Notes on a 91-residue minibinder against TsaB from Balneolaceae

The target is the tRNA (adenosine(37)-N6)-threonylcarbamoyltransferase complex dimerization subunit type 1, TsaB, from Balneolaceae.

Target sequence: MILAFETATNICSVSFQDDGGEIHEKRTERKGSHSELLFLYVRELMKEHDFSIADLDAVLVSTGPGSYTGLRIAASAVKGMLFGLNVDVYAGNTLAGFAQSAGEGTVHAVINARRKHLYHQKFEVAGELSAVSGSEILELTEIEPMLNPGEKIIGTGIDRLHKDKLEGLEVLETRNISANALIALFNSSSGKQFFKKTTAEELESNYLSSSQVNNTSV

Starting binder sequence: SESIEEEFEKLYEEASKLADEAADKIEDDDDDDDELENLLLEVVAVQGFYQRFVEFYDNHEDIEEAIENFKKQVKAYSEKLERLKKRLKEK

Here is the predicted structure of the unmutated complex.
Amino acid sequence: MILAFETATNICSVSFQDDGGEIHEKRTERKGSHSELLFLYVRELMKEHDFSIADLDAVLVSTGPGSYTGLRIAASAVKGMLFGLNVDVYAGNTLAGFAQSAGEGTVHAVINARRKHLYHQKFEVAGELSAVSGSEILELTEIEPMLNPGEKIIGTGIDRLHKDKLEGLEVLETRNISANALIALFNSSSGKQFFKKTTAEELESNYLSSSQVNNTSV
Amino acid sequence: SESIEEEFEKLYEEASKLADEAADKIEDDDDDDDELENLLLEVVAVQGFYQRFVEFYDNHEDIEEAIENFKKQVKAYSEKLERLKKRLKEK
Repeated sequence: MILAFETATNICSVSFQDDGGEIHEKRTERKGSHSELLFLYVRELMKEHDFSIADLDAVLVSTGPGSYTGLRIAASAVKGMLFGLNVDVYAGNTLAGFAQSAGEGTVHAVINARRKHLYHQKFEVAGELSAVSGSEILELTEIEPMLNPGEKIIGTGIDRLHKDKLEGLEVLETRNISANALIALFNSSSGKQFFKKTTAEELESNYLSSSQVNNTSV
Repeated sequence: SESIEEEFEKLYEEASKLADEAADKIEDDDDDDDELENLLLEVVAVQGFYQRFVEFYDNHEDIEEAIENFKKQVKAYSEKLERLKKRLKEK
């Protein structure tokens, strides 16, 4: 049984995979209210599917890039829920999760950043997900030349790119962003490469690492 | 007459509203307020732990020590929540 959290954007998504392999999601897209919804969704899933936190085989948490406060809230919630338990925690690449949601082809996963920047990573999806670039914070003018007709772009901050640079691309809305994608990616044959195994206590420390914060201090 | 679980649930509901308010202020402000952020994360961690206390009580018959530990957590949680509330008013 797996529980997963995606809180890097205005989407608050909590997903549970039962012993039968079926995935159940609670999800809302709205500005600002992730902490309240996160715990509500966990309680609803536990009641509806009759499981205990102690029975989980793994917890998946998106670690970024993305909303700094939203990601840290999810990490602290997991720290609290798993306190004193030996449940495995996996810290997942947020942009890989977005690309998993986007489907087959060449995918640009982006997240809005401050100033004139987006977080960006490029993936190929051909049955399996593979990263073809690093995860970087880039200026809008650096991203625009990378975009080619027939490719996909998913995430936030897309409206900051010039419309003529989006011509011919499949522009995905945030509606496909989901913790379901983290579970699907984790279960795929090559998807675990986008996760780091950790503990609830170590997750909070790693999540607050200066590399994540310093790269976003634009 | 009010059980310790009911008291925690009321604190939990208040904490959820304040945590969302704190998160919004942290994201909207350019200020680095490490104290507000740390208080927010402490409150959120205790909210996460609450799920386990409810399950523990429902499944344990002889729990006097567990009840005393839970009371201590409720008190610590109330104190953290009051500090968060005070810090939000200072913003």

Every structure and every binding outcome below was computed from models, and none of it has been tested at the bench.

Trial 1 was a single substitution in the starting binder, A to L at position 45. Its predicted effect on binding was neutral, so the template stayed as it was. A45 sits in the binder's second helix, where it only grazed the target's S76 and G80. The larger L45 rested against K79 and G80 instead. Elsewhere, binder L40 lost its contact with target I73, and binder R52 lost its contact with target I53. The extra greasy surface may simply have been offset by those losses.

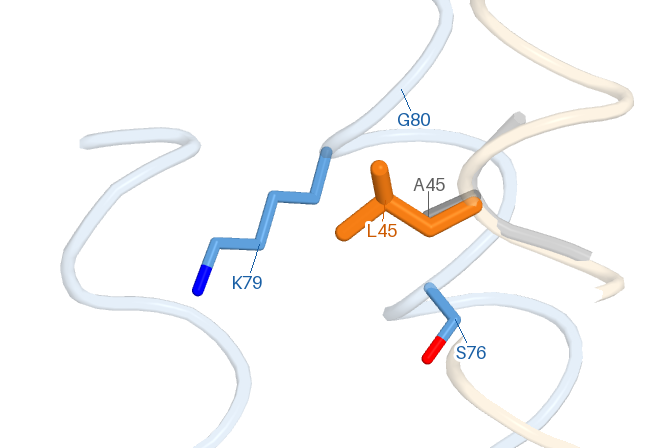
The A to L substitution at binder position 45, with the old side chain in gray, the new one in orange and target residues S76, K79 and G80 in blue. Throughout, dashed lines are the polar contacts of just the one model drawn; the text goes by what most predictions agree on, which may be fewer bonds.

Trial 2 combined Y to F at position 12 (first helix) with E to D at position 37 (second helix). Carrying both, the modeled complex appeared about as stable as the template, which was kept. Y12 lay against the target's F39, and F12 did the same, as expected when one aromatic ring replaces another. E37 formed a salt bridge with the target's R72, and D37 kept it. Both substitutions preserved the main character of the side chain, which probably explains the small effect.

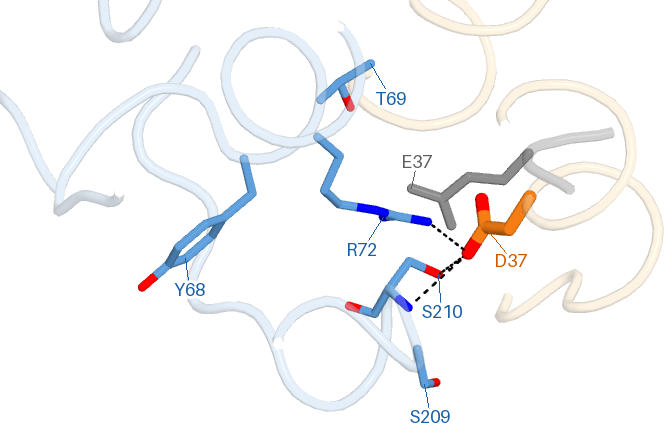
The E to D substitution at binder position 37, shown with target residues Y68, T69, R72, S209 and S210.

Trial 3 paired D to S at position 20 with V to Y at position 44. In this double variant, the interaction with the target was predicted to be greatly weakened, and the template did not change. D20, in the first helix, touched the target's S33 and hydrogen-bonded to S35, but also sat near E36, which carries the same negative charge. V44, in the second helix, was nestled among the target's F39, I73, S76 and A77. The model could not place the new complex with confidence, so the new contacts can't be read. Y is much bulkier than V and may not have fitted among those residues, though the trial can't separate the two substitutions.

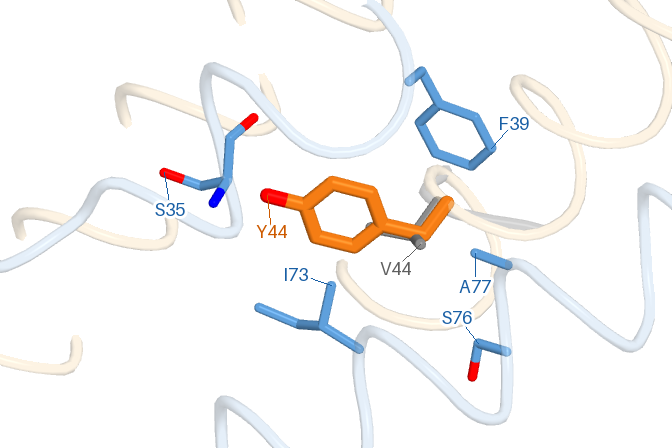
The V to Y substitution at binder position 44, shown with target residues S35, F39, I73, S76 and A77.

Trial 4 made three substitutions in the second helix: L to K at position 40, Q to E at position 47 and Q to E at position 51. With all three introduced, the predicted affinity of the binder for the target fell, and the template was retained. Before the change, L40 sat on the target's I73, Q47 on F39, and Q51 on R43 and M81. Again there was no reliable placement of the new side chains. Charged groups facing greasy residues such as I73 and F39 are a plausible reason, but which of the three mattered most is unknown.

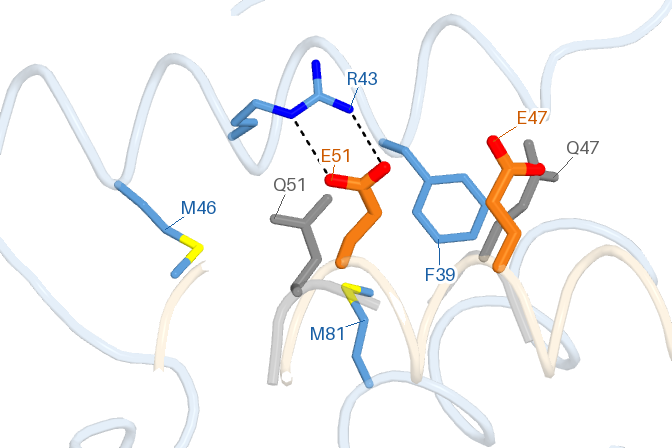
The Q to E substitutions at binder positions 47 and 51, shown with target residues F39, R43, M46 and M81.

Trial 5 was L to Q at position 41, on its own. This variant was predicted to bind the target more loosely than the template, which therefore stood. L41, in the second helix, lay across the target's R72 and S76. The modeled pose of the Q41 version was too uncertain to show what replaced those contacts. One possible reason is that Q gives up greasy surface while bringing no charge to pair with the positive R72.

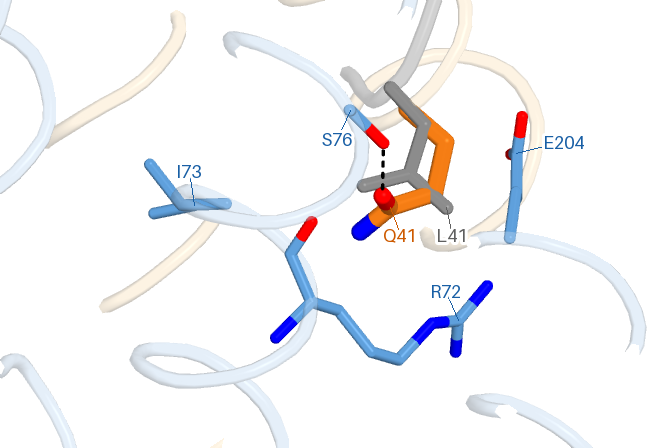
The L to Q substitution at binder position 41, shown with target residues R72, I73, S76 and E204.

Trial 6 changed two residues of the first helix, A to L at position 23 and I to N at position 26. The double variant was likely a poorer binder than the template, by prediction, and neither substitution was carried forward. Both original residues were at the fringe of the interface: A23 just reached the target's T69 and I73, and I26 just reached T69. The new pose was not dependable enough to interpret. The added bulk of L23 or the polarity of N26 could be responsible, and nothing here tells them apart.

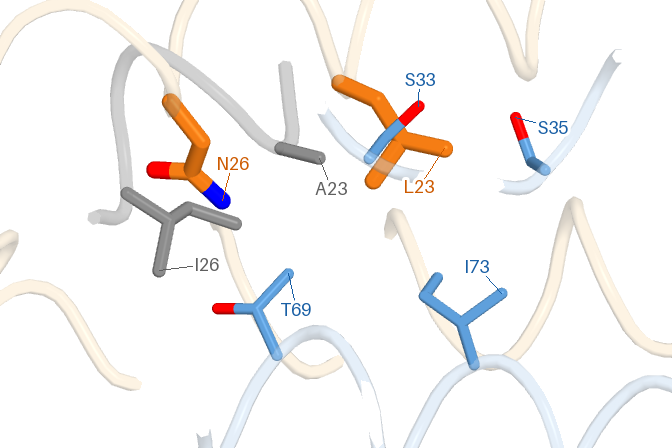
The A to L substitution at binder position 23 and the I to N substitution at position 26, shown with target residues S33, S35, T69 and I73.

Trial 7 joined D to K at position 20 with E to A at position 27, both in the first helix. The predicted effect on binding was neutral, and the template remained in place. D20 had its hydrogen bond to the target's S35 and its unfavorable closeness to E36, whereas K20 lay against E36 with the opposite charge. E27 had hydrogen-bonded to the target's S67, touched T69 and used its backbone to hydrogen-bond to R114. A27 kept only a faint contact with K31. Binder D28 gained a salt bridge with target K31, while L40 lost I73 and R52 lost both I53 and M81. The better charge match at E36 may have been cancelled by what was lost elsewhere.

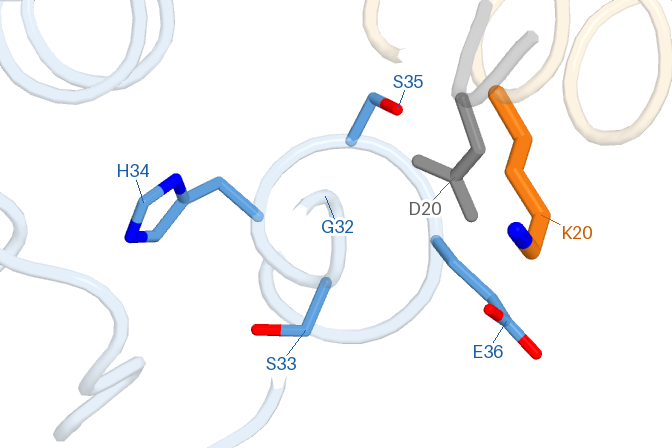
The D to K substitution at binder position 20, shown with target residues G32, S33, H34, S35 and E36.

Trial 8 brought together E to Q at position 7, D to K at position 20 and R to T at position 52. Carrying all three, the complex with the target appeared more stable than the template in the predictions, so all three were kept in a new template. Position 7 had no steady target contact before or after. K20 again lay against the target's E36, and D28 again paired with K31. In the second helix, R52 had touched the target's I53, M81 and L85 and hydrogen-bonded to the backbone of F83. The shorter T52 touched M81 and hydrogen-bonded to its backbone. Binder E55 lost its contact with M46. Replacing a repelling charge near E36 with an attracting one is a reasonable partial explanation, but the gain belongs to the set of three.

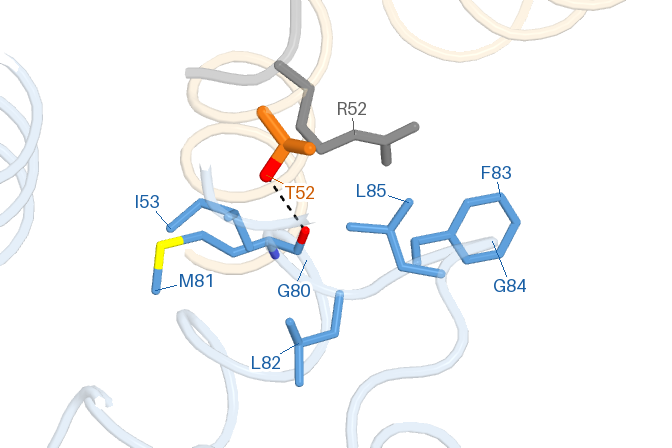
The R to T substitution at binder position 52, shown with target residues I53, G80, M81, L82, F83, G84 and L85.

Trial 9 was F to R at position 53, alone, on that new template. In this variant, the interaction with the target was predicted to be greatly strengthened, and R53 joined the template. F53, in the second helix, had made no steady contact with the target. R53 lay against M81 and L85, and its side chain hydrogen-bonded to the backbone of F83. T52 also gained contact with V42, and the backbone of Q51 hydrogen-bonded to R43. There were costs: the D28 salt bridge with K31, a backbone hydrogen bond between F49 and target G80, and Q51's packing on R43. The likely reason for the gain is that a long, polar side chain could use a loop that F had left untouched.

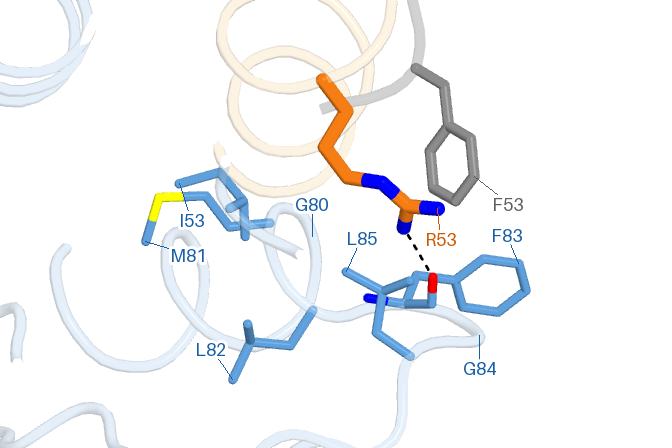
The F to R substitution at binder position 53, shown with target residues I53, G80, M81, L82, F83, G84 and L85.

Trial 10 was G to A at position 48, the smallest possible increase in side-chain size. With it introduced, the predicted affinity for the target fell sharply, and G48 stayed in the template. G48, in the second helix, lightly touched the target's F39, A77, G80 and M81. A48 pressed more firmly on F39, A77 and G80, but the whole pose shifted. Binder E37 gained a hydrogen bond to T69, N38 one to R72, and Q51 a contact with F39. In exchange, E9 lost a salt bridge with R43, Y12 lost its packing on R43, and V44 lost I73. There was probably too little room here even for one extra methyl group.

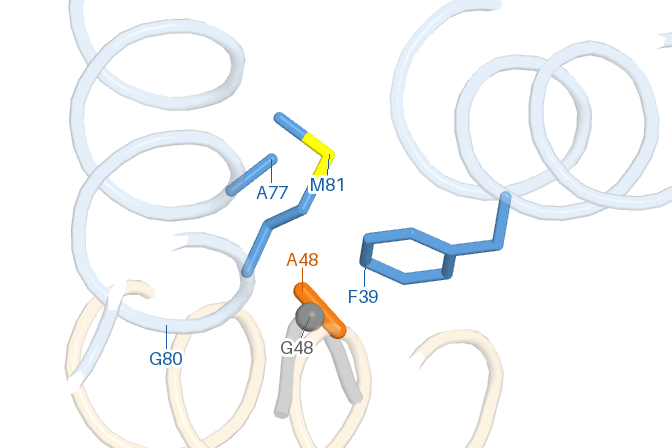
The G to A substitution at binder position 48, shown with target residues F39, A77, G80 and M81.

Trial 11 combined Y to E at position 12 with E to N at position 37. The pair was predicted to bind the target far more loosely than the template, which was left unchanged. In the current template Y12 lay on the target's R43, and E12 had no steady contact at all. E37 had packed on R72 and formed a salt bridge with it, while N37 managed only a hydrogen bond. Q51 gained F39, but E9 lost its salt bridge with R43, L40 lost I73, and the backbone of L41 lost its hydrogen bond to S76. N carries no charge to pair with R72, which may have contributed, although the two substitutions were not tested separately.

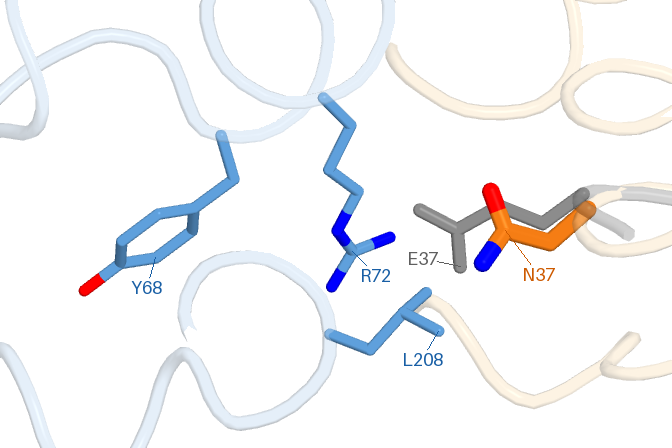
The E to N substitution at binder position 37, shown with target residues Y68, R72 and L208.

Trial 12 set Y to I at position 12 alongside V to N at position 44. By prediction this was likely a much poorer binder than the template, and both original residues were retained. I12 lost the contact with the target's R43. N44 hydrogen-bonded to S76 but gave up V44's packing on F39, I73 and A77. The pose shifted, Q51 gained F39, and the L41 backbone lost its hydrogen bond to S76. A polar side chain among mostly greasy neighbors is a likely part of the problem, with the loss of the aromatic ring at position 12 as another candidate.

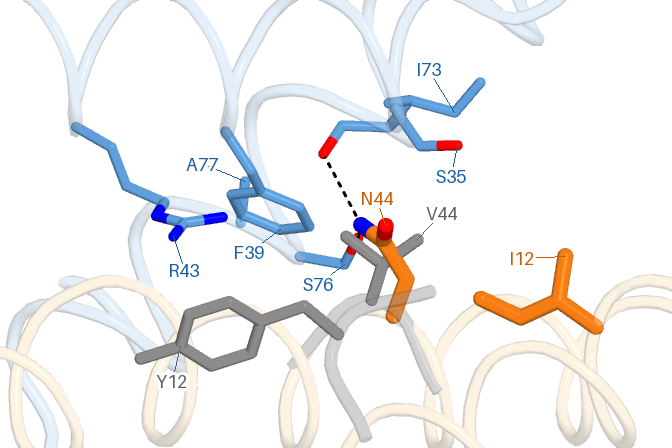
The Y to I substitution at binder position 12 and the V to N substitution at position 44, shown with target residues S35, F39, R43, I73, S76 and A77.

Trial 13 paired Q to L at position 51 with T to K at position 52. The predicted effect on binding was detrimental, and the template held. L51 packed on the target's V42, R43 and M81, where Q51 had offered a backbone hydrogen bond to R43. T52 had touched F39, V42, I53 and M81. K52 instead hydrogen-bonded to the backbone of F83 and lay on L85. The pose moved, giving F49 a backbone hydrogen bond with G80 and E55 a contact with M46. Y12 lost R43, the L41 backbone lost S76, and R53 lost M81. The shift also left K20 near the target's R30, and that meeting of like charges may have been one of the costs.

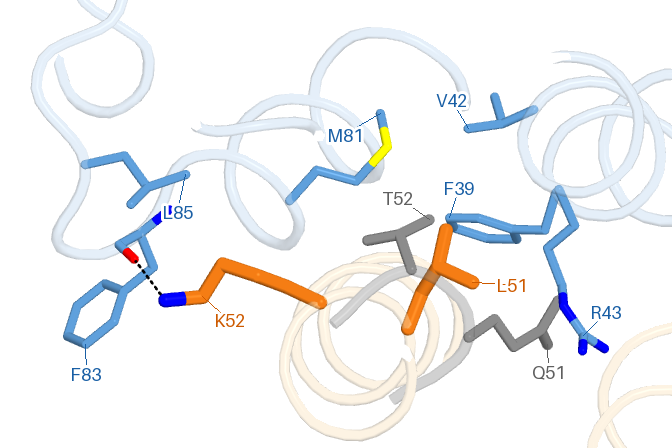
The Q to L substitution at binder position 51 and the T to K substitution at position 52, with the old binder laid onto the new pose and target residues F39, V42, R43, M81, F83 and L85.

Trial 14 was L to E at position 81, in the binder's third helix. Carrying it, the complex appeared far less stable than the template in the predictions, and L81 was kept. Neither L81 nor E81 made any steady contact with the target. Other residues did change: E37 gained a hydrogen bond to T69, N38 one to R72, and F49 a backbone hydrogen bond with G80. E37 lost its packing on R72, L40 lost I73, and the L41 backbone lost S76. These mixed changes don't explain so large a drop. L81 may help hold the binder's own helices together, but that is a guess.

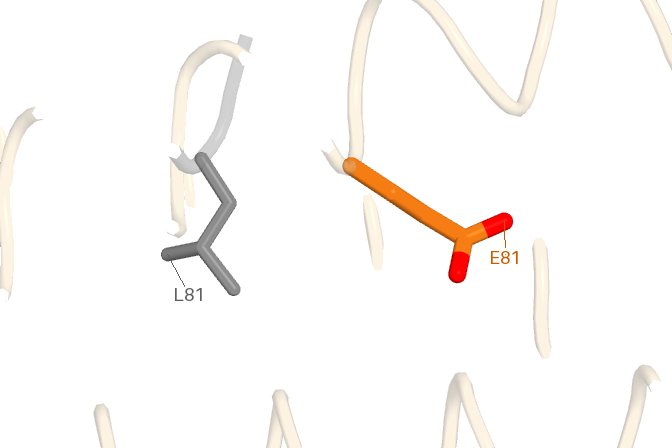
The L to E substitution at binder position 81, with the old binder laid onto the new pose and no target residue close enough to be drawn.

Trial 15 joined L to D at position 41 with F to E at position 56, both in the second helix. In the double variant, the interaction with the target was predicted to be strengthened, and both substitutions entered the template. L41 had packed on the target's R72 and S76, with a backbone hydrogen bond to S76. D41 still packed on R72, but now also formed a salt bridge with it and hydrogen-bonded to S76, despite sitting near the like-charged E204. F56 had no steady contact, and E56 barely reached A54. I26 also gained Y68 and T69, and E27 a hydrogen bond to T69. The new charge pairing with R72 is the most natural explanation, but F56E came along with it and its share is unknown.

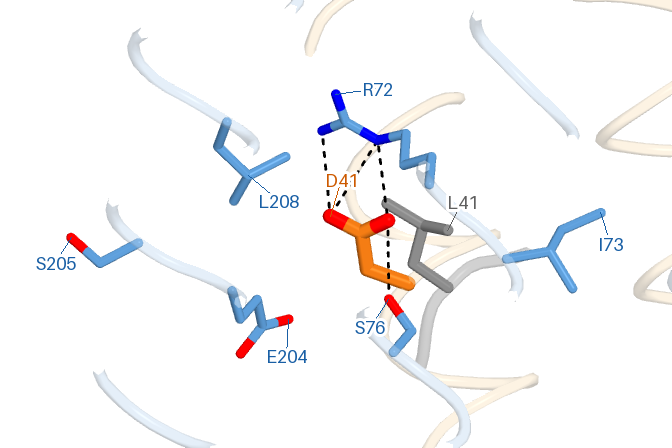
The L to D substitution at binder position 41, shown with target residues R72, I73, S76, E204, S205 and L208.

That last template was the best design overall, predicted to be far better than the start. It carried Q7, K20, D41, T52, R53 and E56.

Final binder sequence: SESIEEQFEKLYEEASKLAKEAADKIEDDDDDDDELENLLDEVVAVQGFYQTRVEEYDNHEDIEEAIENFKKQVKAYSEKLERLKKRLKEK

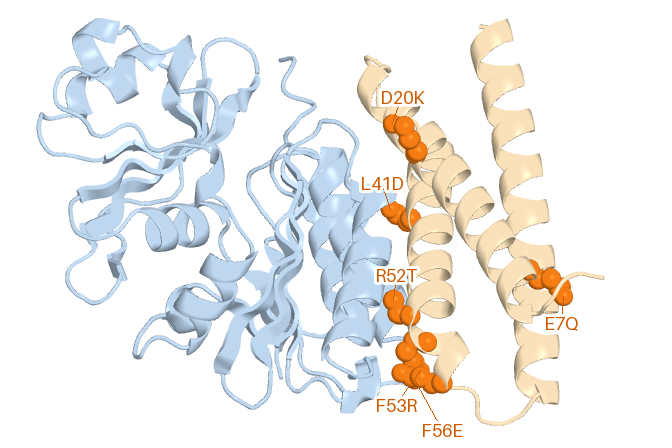
The whole final complex, with the target in pale blue, the binder in pale orange and the side chains that differ from the start as orange spheres.

As for what this target wants, the predictions favored a second helix that carried most of the interface. Its center had to be compact and greasy: V44 among F39, I73, S76 and A77, and L40 on I73. G48 needed to stay small, since adding a methyl there was predicted to be very costly by itself. Y and N at position 44, and K at position 40, all appeared in losing combinations, so they are best avoided, with some doubt about their individual shares.

Around that center, the predictions favored charge matched to the target. R72 called for acids, with E37 and D41 both pairing with it in the final model. D at 37 looked tolerable, while uncharged Q at 41 was predicted to be worse alone. Near E36, K20 looked more sensible than D20, though its benefit was never isolated.

At the loop running from M81 to L85, R53 had the clearest support: a long side chain that could pack and also hydrogen-bond to the backbone. T52 fitted beside it, while K52 came with a predicted loss alongside L51. An aromatic residue at position 12 was the safer choice, as F was tolerated but E and I appeared only in much weaker combinations. Finally, L81 deserves to be left alone: a residue that never touches the target can still matter a great deal to the predicted binding.